# Shaping a nanobody against a helix-turn-helix protein

The target is a helix-turn-helix domain protein from Flavobacteriaceae, and the sequence used may be just one domain of it.

Target sequence: MKSEIQLSVINIIRELRNDNDLSQAGFADIIGVSYGMIGNIESTKFSHKYTIEQLQKATQFFSFPFERLFMSELEASKNKREVIDLLIERIKIYDR

The binder is a 112-residue nanobody, numbered sequentially along its chain rather than by an antibody convention.

Starting sequence: EVQLVESGGGLVQAGGSLRLSCVASGITLKNDVLAWYRQPPGNERDWVATINILGEYYADSVKGRFTVSRDNAKNTLYLQMNSLEPEDTATYYCWDMSHKIWGQGTLVTVSS

Computed backbone of the complex, before any changes:
């Protein structure tokens, strides 16, 4: 099933979607996936997750900092090298 | 005293066109994530189109017929609606995601 980091990322995207009154179908159109895929990704019953490309599209749409999917605001405010190193590590865990 | 005010709605025959405007006061729309939604009679509010600094996004049901744009000098968001169909009948709302503010809505009625 989904890992804790995958669930955390999915919950952030779902909150952004809900804050903007977007249906799962509307959001599927934005990131270019089938209409049922958002439901599968958001469900705890399945192992579906966003690809990194899909996360990039979502964060661009919402004007949300990509690194904030994987770290707190405090962590994201550190120098660029520290942020990049942390991001790489957490993306590896996310993609497992 | 922050407001978004839509205008330009009305009655139009199928195949016709309308241009909706959403004028902001108390905030500046420049660089905001801005969207149009619509609520058909007796139904839920549905997403129509979004504009941000990276581009424009459209629901499949309106692609090729509707165009979202903004005029920063007039602090105004637009929705150009062409080839209107009866199923486009709805109250149209503008949404500023950056400031989390809805407009009051403007009614569009498309007759066959």
């Amino acid at each position: 099933m989904k890992s804790e980091i995958q669930l955390s990322v999915i919950n952030i995207i779902r909150e952004l979607r809900n804050d903007n009154d977007l249906s799962q179908a509307g959001f599927a159109d934005i990131i270019g996936v089938s209409y049922g895929m958002i439901g599968n990704i958001e469900s705890t019953k399945f192992s579906h997750k966003y690809t990194i490309e899909q996360l990039q599209k979502a964060t661009q749409f919402f004007s949300f900092p990509f690194e904030r999917l994987f770290m707190s605001e405090l962590e994201a405010s550190k120098n660029k090298r520290e942020v990049i190193d942390l991001l790489i590590e957490r993306i590896k865990i996310y993609d497992r | 005293e922050v407001q978004l005010v839509e205008s330009g709605g009305g009655l139009v025959q199928a195949g016709g066109s309308l241009r909706l405007s959403c004028v902001a006061s108390g905030i500046t729309l420049k660089n905001d994530v801005l969207a149009w939604y619509r609520q058909p009679p007796g139904n839920e509010r549905d997403w129509v189109a979004t504009i941000n600094i990276l581009g424009e996004y459209y629901a499949d049901s309106v692609k090729g017929r509707f165009t979202v744009s903004r005029d920063n000098a007039k602090n105004t968001l637009y929705l150009q609606m062409n080839s209107l169909e009866p199923e486009d009948t709805a109250t149209y709302y503008c949404w500023d995601m950056s400031h989390k503010i809805w407009g009051q809505g403007t009614l569009v009625t498309v007759s066959s």

The site on the target comprises D19, N20, G26, D29, I30, Q60, F61 and F62 in helices, and D21, L22, Y35 and S63 in loops. All structures here are models, and every effect on binding is predicted from them, not measured.

Each trial makes one change to the best design so far, called the template, and is compared with it.

## CDR2 positions 54 and 50

Problem 1. How does L54Y affect the predicted thermodynamic favourability of binding?

Solution. It goes up. Both leucine and tyrosine pack on the target's Q60, so the contacts alone do not explain the gain. A flat ring may cover the glutamine better. Y54 joins the template.

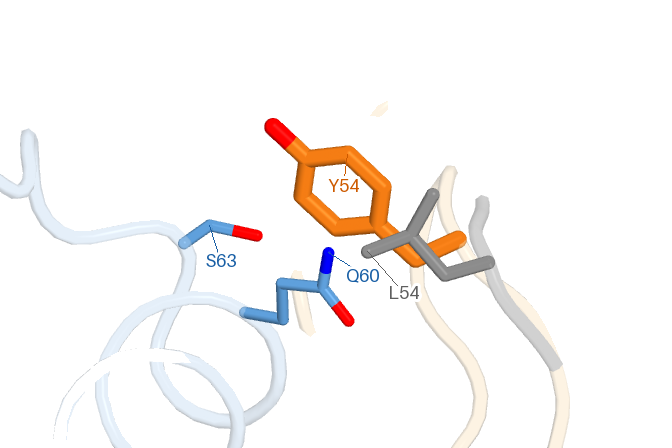
L54Y beside target Q60 and S63, with the old side chain gray, the new one orange and target residues blue. Dashes in these pictures mark polar contacts in a single prediction; the text counts only contacts that most of the models share.

Problem 2. True or false: the T50P variant is predicted to outperform the template.

Solution. False, it falls far short. T50 rests against the target's F61, whereas the proline variant has no reliable placement. Proline lacks a backbone NH and restricts the chain, which may distort this part of the binder.

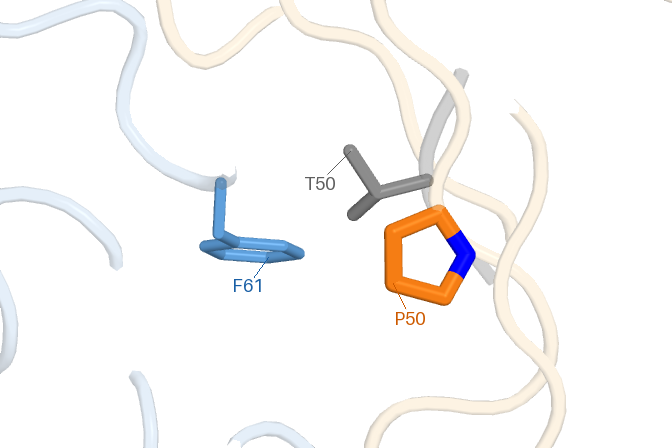
T50P beside target F61.

Problem 3. How is predicted binding affected by Y54A?

Solution. Negatively. The ring that lies against the target's Q60 shrinks to a methyl group, and the complex becomes uncertain. Alanine probably offers too little surface.

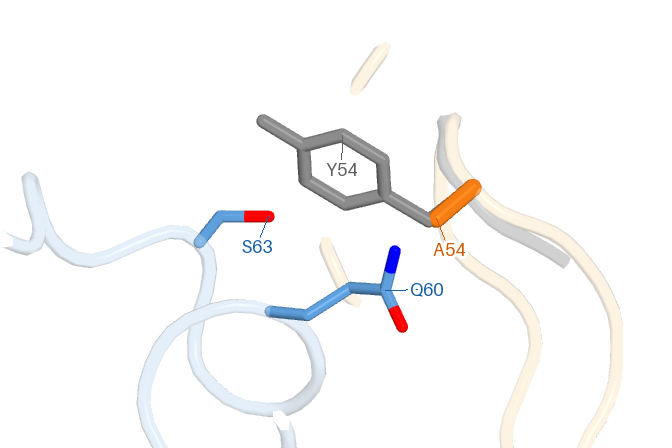
Y54A beside target Q60 and S63.

Problem 4. Is binding expected to be worse or better with Y54R?

Solution. Much worse. Tyrosine's packing on target Q60 gives way to an unsettled model. Arginine has ample reach, but a flexible, charged chain seems a poor substitute for the ring.

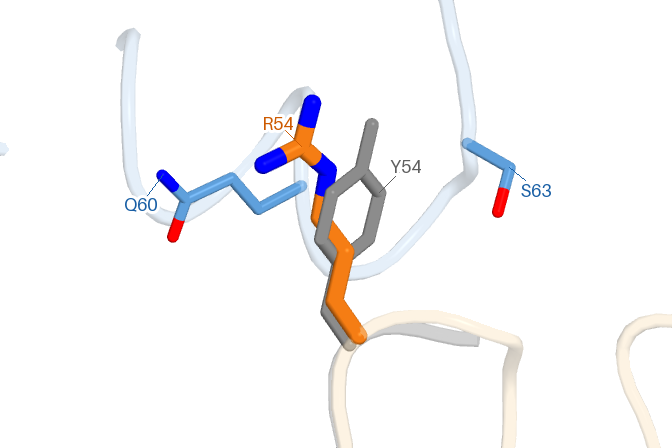
Y54R beside target Q60 and S63.

Problem 5. What does Y54M do to the computed favourability of binding?

Solution. It goes down sharply, and no trustworthy arrangement emerges. Methionine is hydrophobic, like the original leucine, so packing on the target's Q60 appears to depend on shape as well as greasiness.

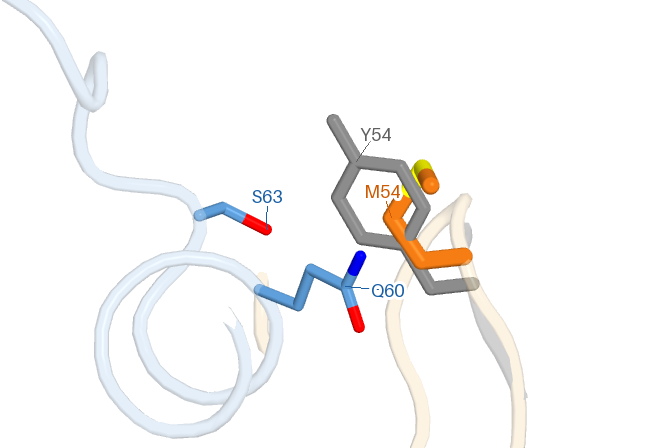
Y54M beside target Q60 and S63.

## CDR2 positions 56, 57 and 52

Problem 6. True or false: the E56L variant would beat the template in predicted binding.

Solution. False, the two roughly tie. Neither glutamate nor leucine keeps a lasting contact with the target, which may be why losing the charge matters so little. The template keeps E56.

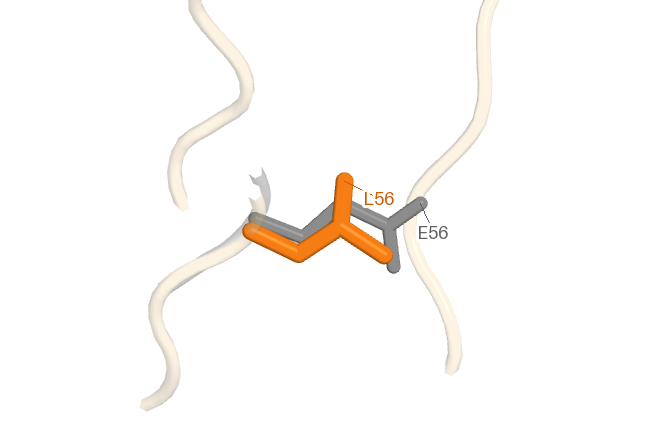
E56L, with no target residue close enough to be drawn.

Problem 7. How does modelled binding respond to Y57R?

Solution. Very negatively. Y57 packs on the target's F61, one aromatic ring against another. With arginine the binder finds no convincing position, suggesting that a charged chain cannot replace that pairing.

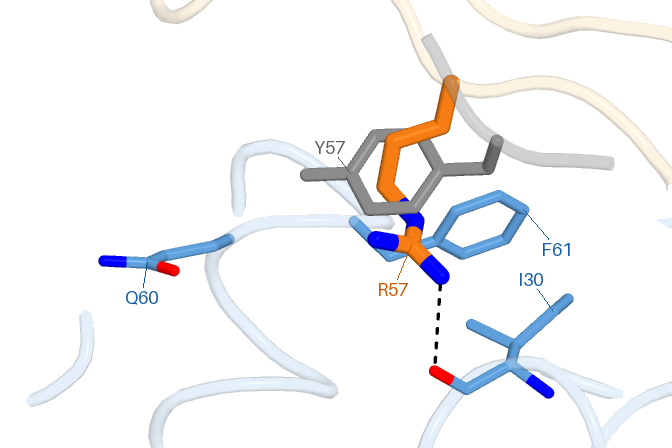
Y57R beside target I30, Q60 and F61.

Problem 8. Is predicted binding worse or better with Y57T?

Solution. Far worse. The docking becomes uncertain once the ring that meets target F61 is gone. Threonine retains a hydroxyl group but is probably too short to fill the space.

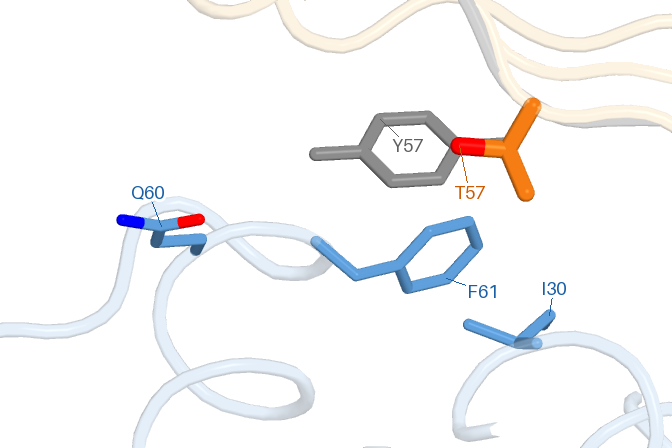
Y57T laid onto the template's pose, beside target I30, Q60 and F61.

Problem 9. How does N52Y affect the expected favourability of binding?

Solution. It drops steeply. N52 hydrogen-bonds to the backbone of the target's Q60 and F61, while the tyrosine variant cannot be placed with confidence. A bulky ring likely cannot reproduce the compact amide's bonding geometry.

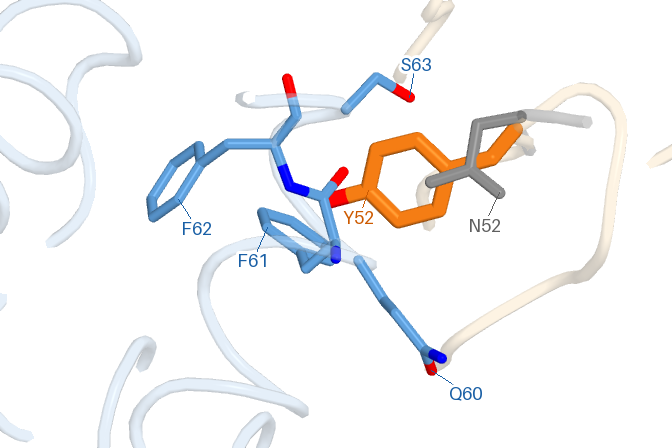
N52Y laid onto the template's pose, beside target Q60, F61, F62 and S63.

Problem 10. True or false: the Y57I variant is expected to bind better than the template.

Solution. False, it does far worse and yields no dependable complex. Isoleucine is hydrophobic, but its short, branched chain apparently cannot match tyrosine's broad face against target F61.

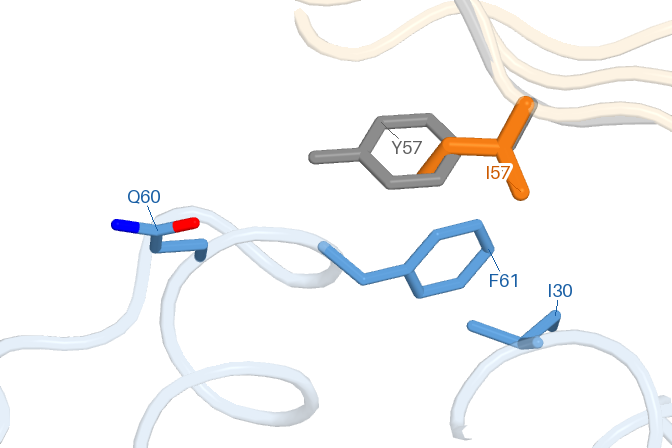
Y57I laid onto the template's pose, beside target I30, Q60 and F61.

Problem 11. How is computed binding affected by Y57W?

Solution. Positively. Tryptophan keeps tyrosine's packing on the target's F61 and also reaches Q60. Its larger ring system plausibly buries more of this patch. W57 joins Y54 in the template.

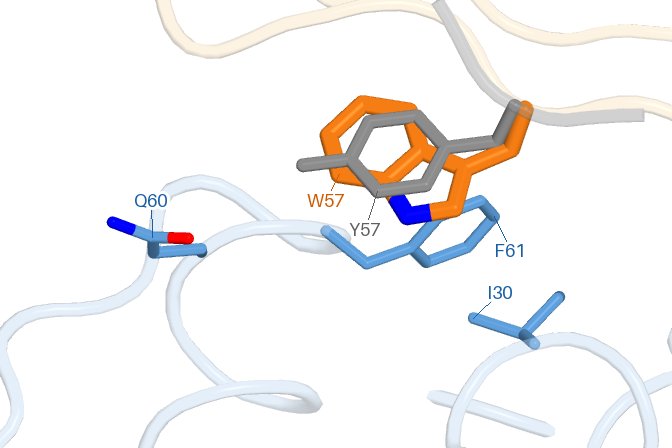
Y57W beside target I30, Q60 and F61.

Problem 12. Does N52D make predicted binding worse or better?

Solution. Much worse, and the binder's placement is left in doubt. Aspartate is nearly the same shape as asparagine, but it is negative and its side chain cannot donate hydrogen bonds. The backbone carbonyls of target Q60 and F61 may need that donor.

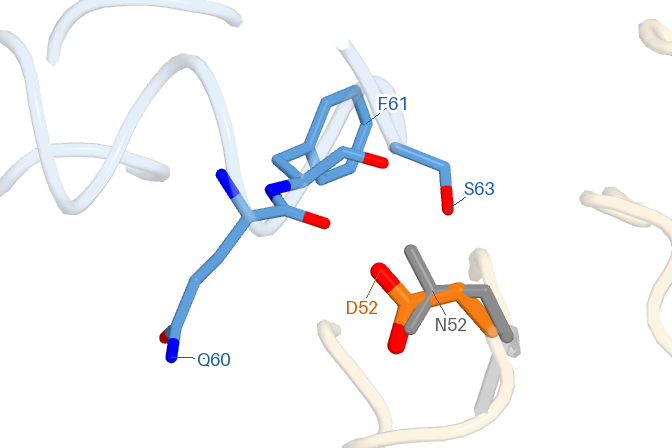
N52D laid onto the template's pose, beside target Q60, F61 and S63.

Problem 13. What happens to the predicted favourability of binding with W57V?

Solution. It falls a long way. Tryptophan spans the target's Q60 and F61, whereas valine gives no settled fit. As with isoleucine and threonine, a small branched side chain probably leaves a gap.

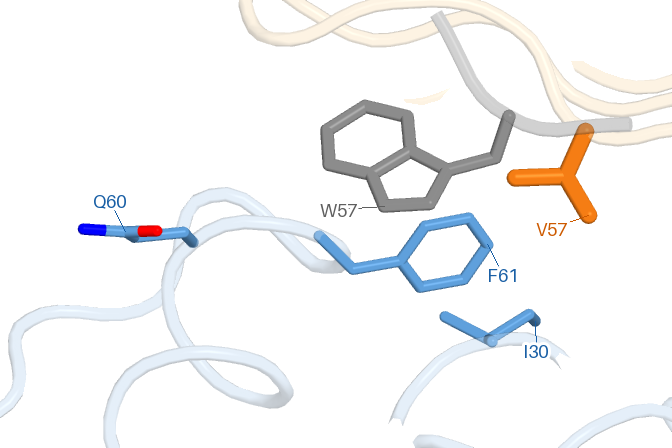
W57V beside target I30, Q60 and F61.

## Around the target's Q60 and F61

Problem 14. True or false: the Y54W variant would outdo the template in modelled binding.

Solution. False, it underperforms. In the current template, Y54 packs on both Q60 and S63 of the target, but tryptophan keeps only Q60. The larger ring may fit this spot less closely.

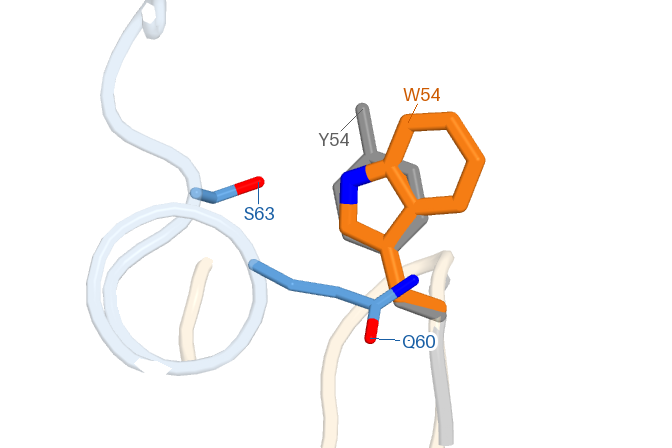
Y54W beside target Q60 and S63.

Problem 15. How is expected binding affected by W57H?

Solution. Very negatively. In place of tryptophan's packing on target Q60 and F61, there is no clear binding mode. Histidine is aromatic but small and polar, so the position seems to need a large, mostly nonpolar ring.

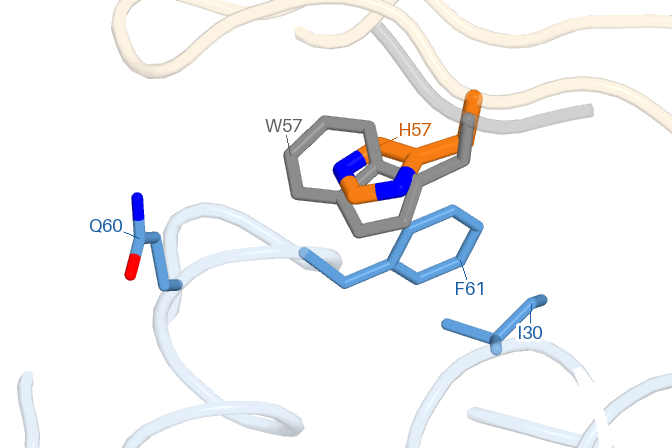
W57H beside target I30, Q60 and F61.

Problem 16. Is computed binding worse or better with T50M?

Solution. Far worse. Threonine sits against the target's F61, and methionine leaves the interface poorly defined. The longer chain may crowd that ring. Together with the proline result, this suggests that both size and backbone geometry matter here.

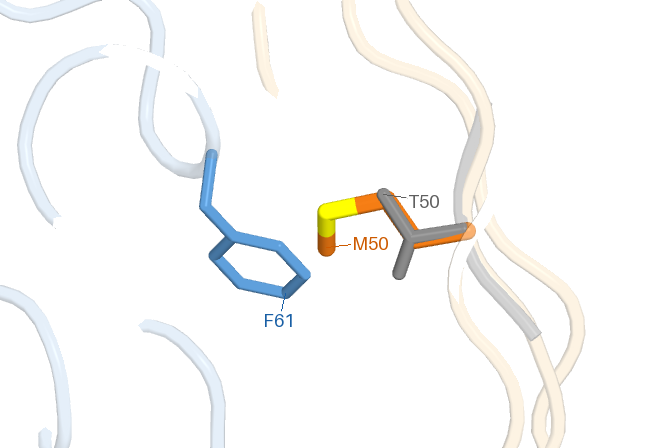
T50M beside target F61.

## CDR3 and the target's N20

Problem 17. How does W95F affect the predicted thermodynamic favourability of binding?

Solution. It goes up greatly. Tryptophan hydrogen-bonds to the target's N20, and phenylalanine packs on it instead. Elsewhere, the binder's M97 trades target F62 for F61. The binder's D60 now packs on target D29 and regains a backbone hydrogen bond to it, seen in the starting design. The smaller ring may let the whole binder settle more closely, outweighing the lost bond to N20. F95 is kept.

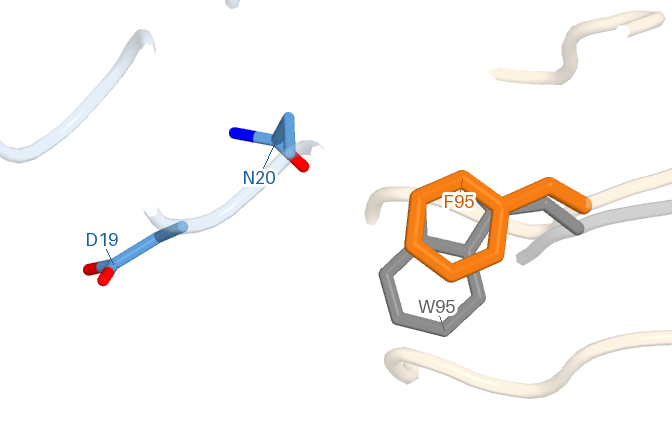
W95F beside target D19 and N20.

## The whole interface

The best design carries L54Y, Y57W and W95F. It is predicted to bind far better than the starting design, and its interface is modelled with confidence.

Final sequence: EVQLVESGGGLVQAGGSLRLSCVASGITLKNDVLAWYRQPPGNERDWVATINIYGEWYADSVKGRFTVSRDNAKNTLYLQMNSLEPEDTATYYCFDMSHKIWGQGTLVTVSS

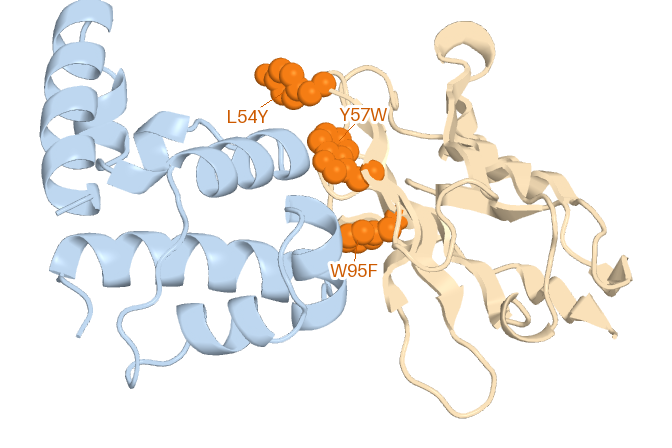
The final complex, with the target pale blue, the binder pale orange and the side chains that differ from the start as orange spheres.

What does this target want from a binder? The predictions favour a close fit around its Q60 and F61. That means a large aromatic at binder position 57, best of all tryptophan, which in the final model also reaches target I30. They favour tyrosine at 54 against Q60, a compact threonine at 50 against F61, and asparagine at 52 to hydrogen-bond to the target's backbone. At the target's N20, they prefer phenylalanine to tryptophan at binder position 95.

Other binder residues support the modelled interface, although no trial varies them. W47 covers target L22, G26, I30 and F61, and M97 touches N20 and F61. Y37 and K100 hydrogen-bond to target N20, R45 forms a salt bridge with D21, and D60 meets D29 despite their like charges.

The predictions argue against small, branched or charged replacements at 57, and against alanine, arginine, methionine or tryptophan at 54. They also disfavour tyrosine or aspartate at 52, and proline or methionine at 50. Position 56 makes little difference in the one change tried.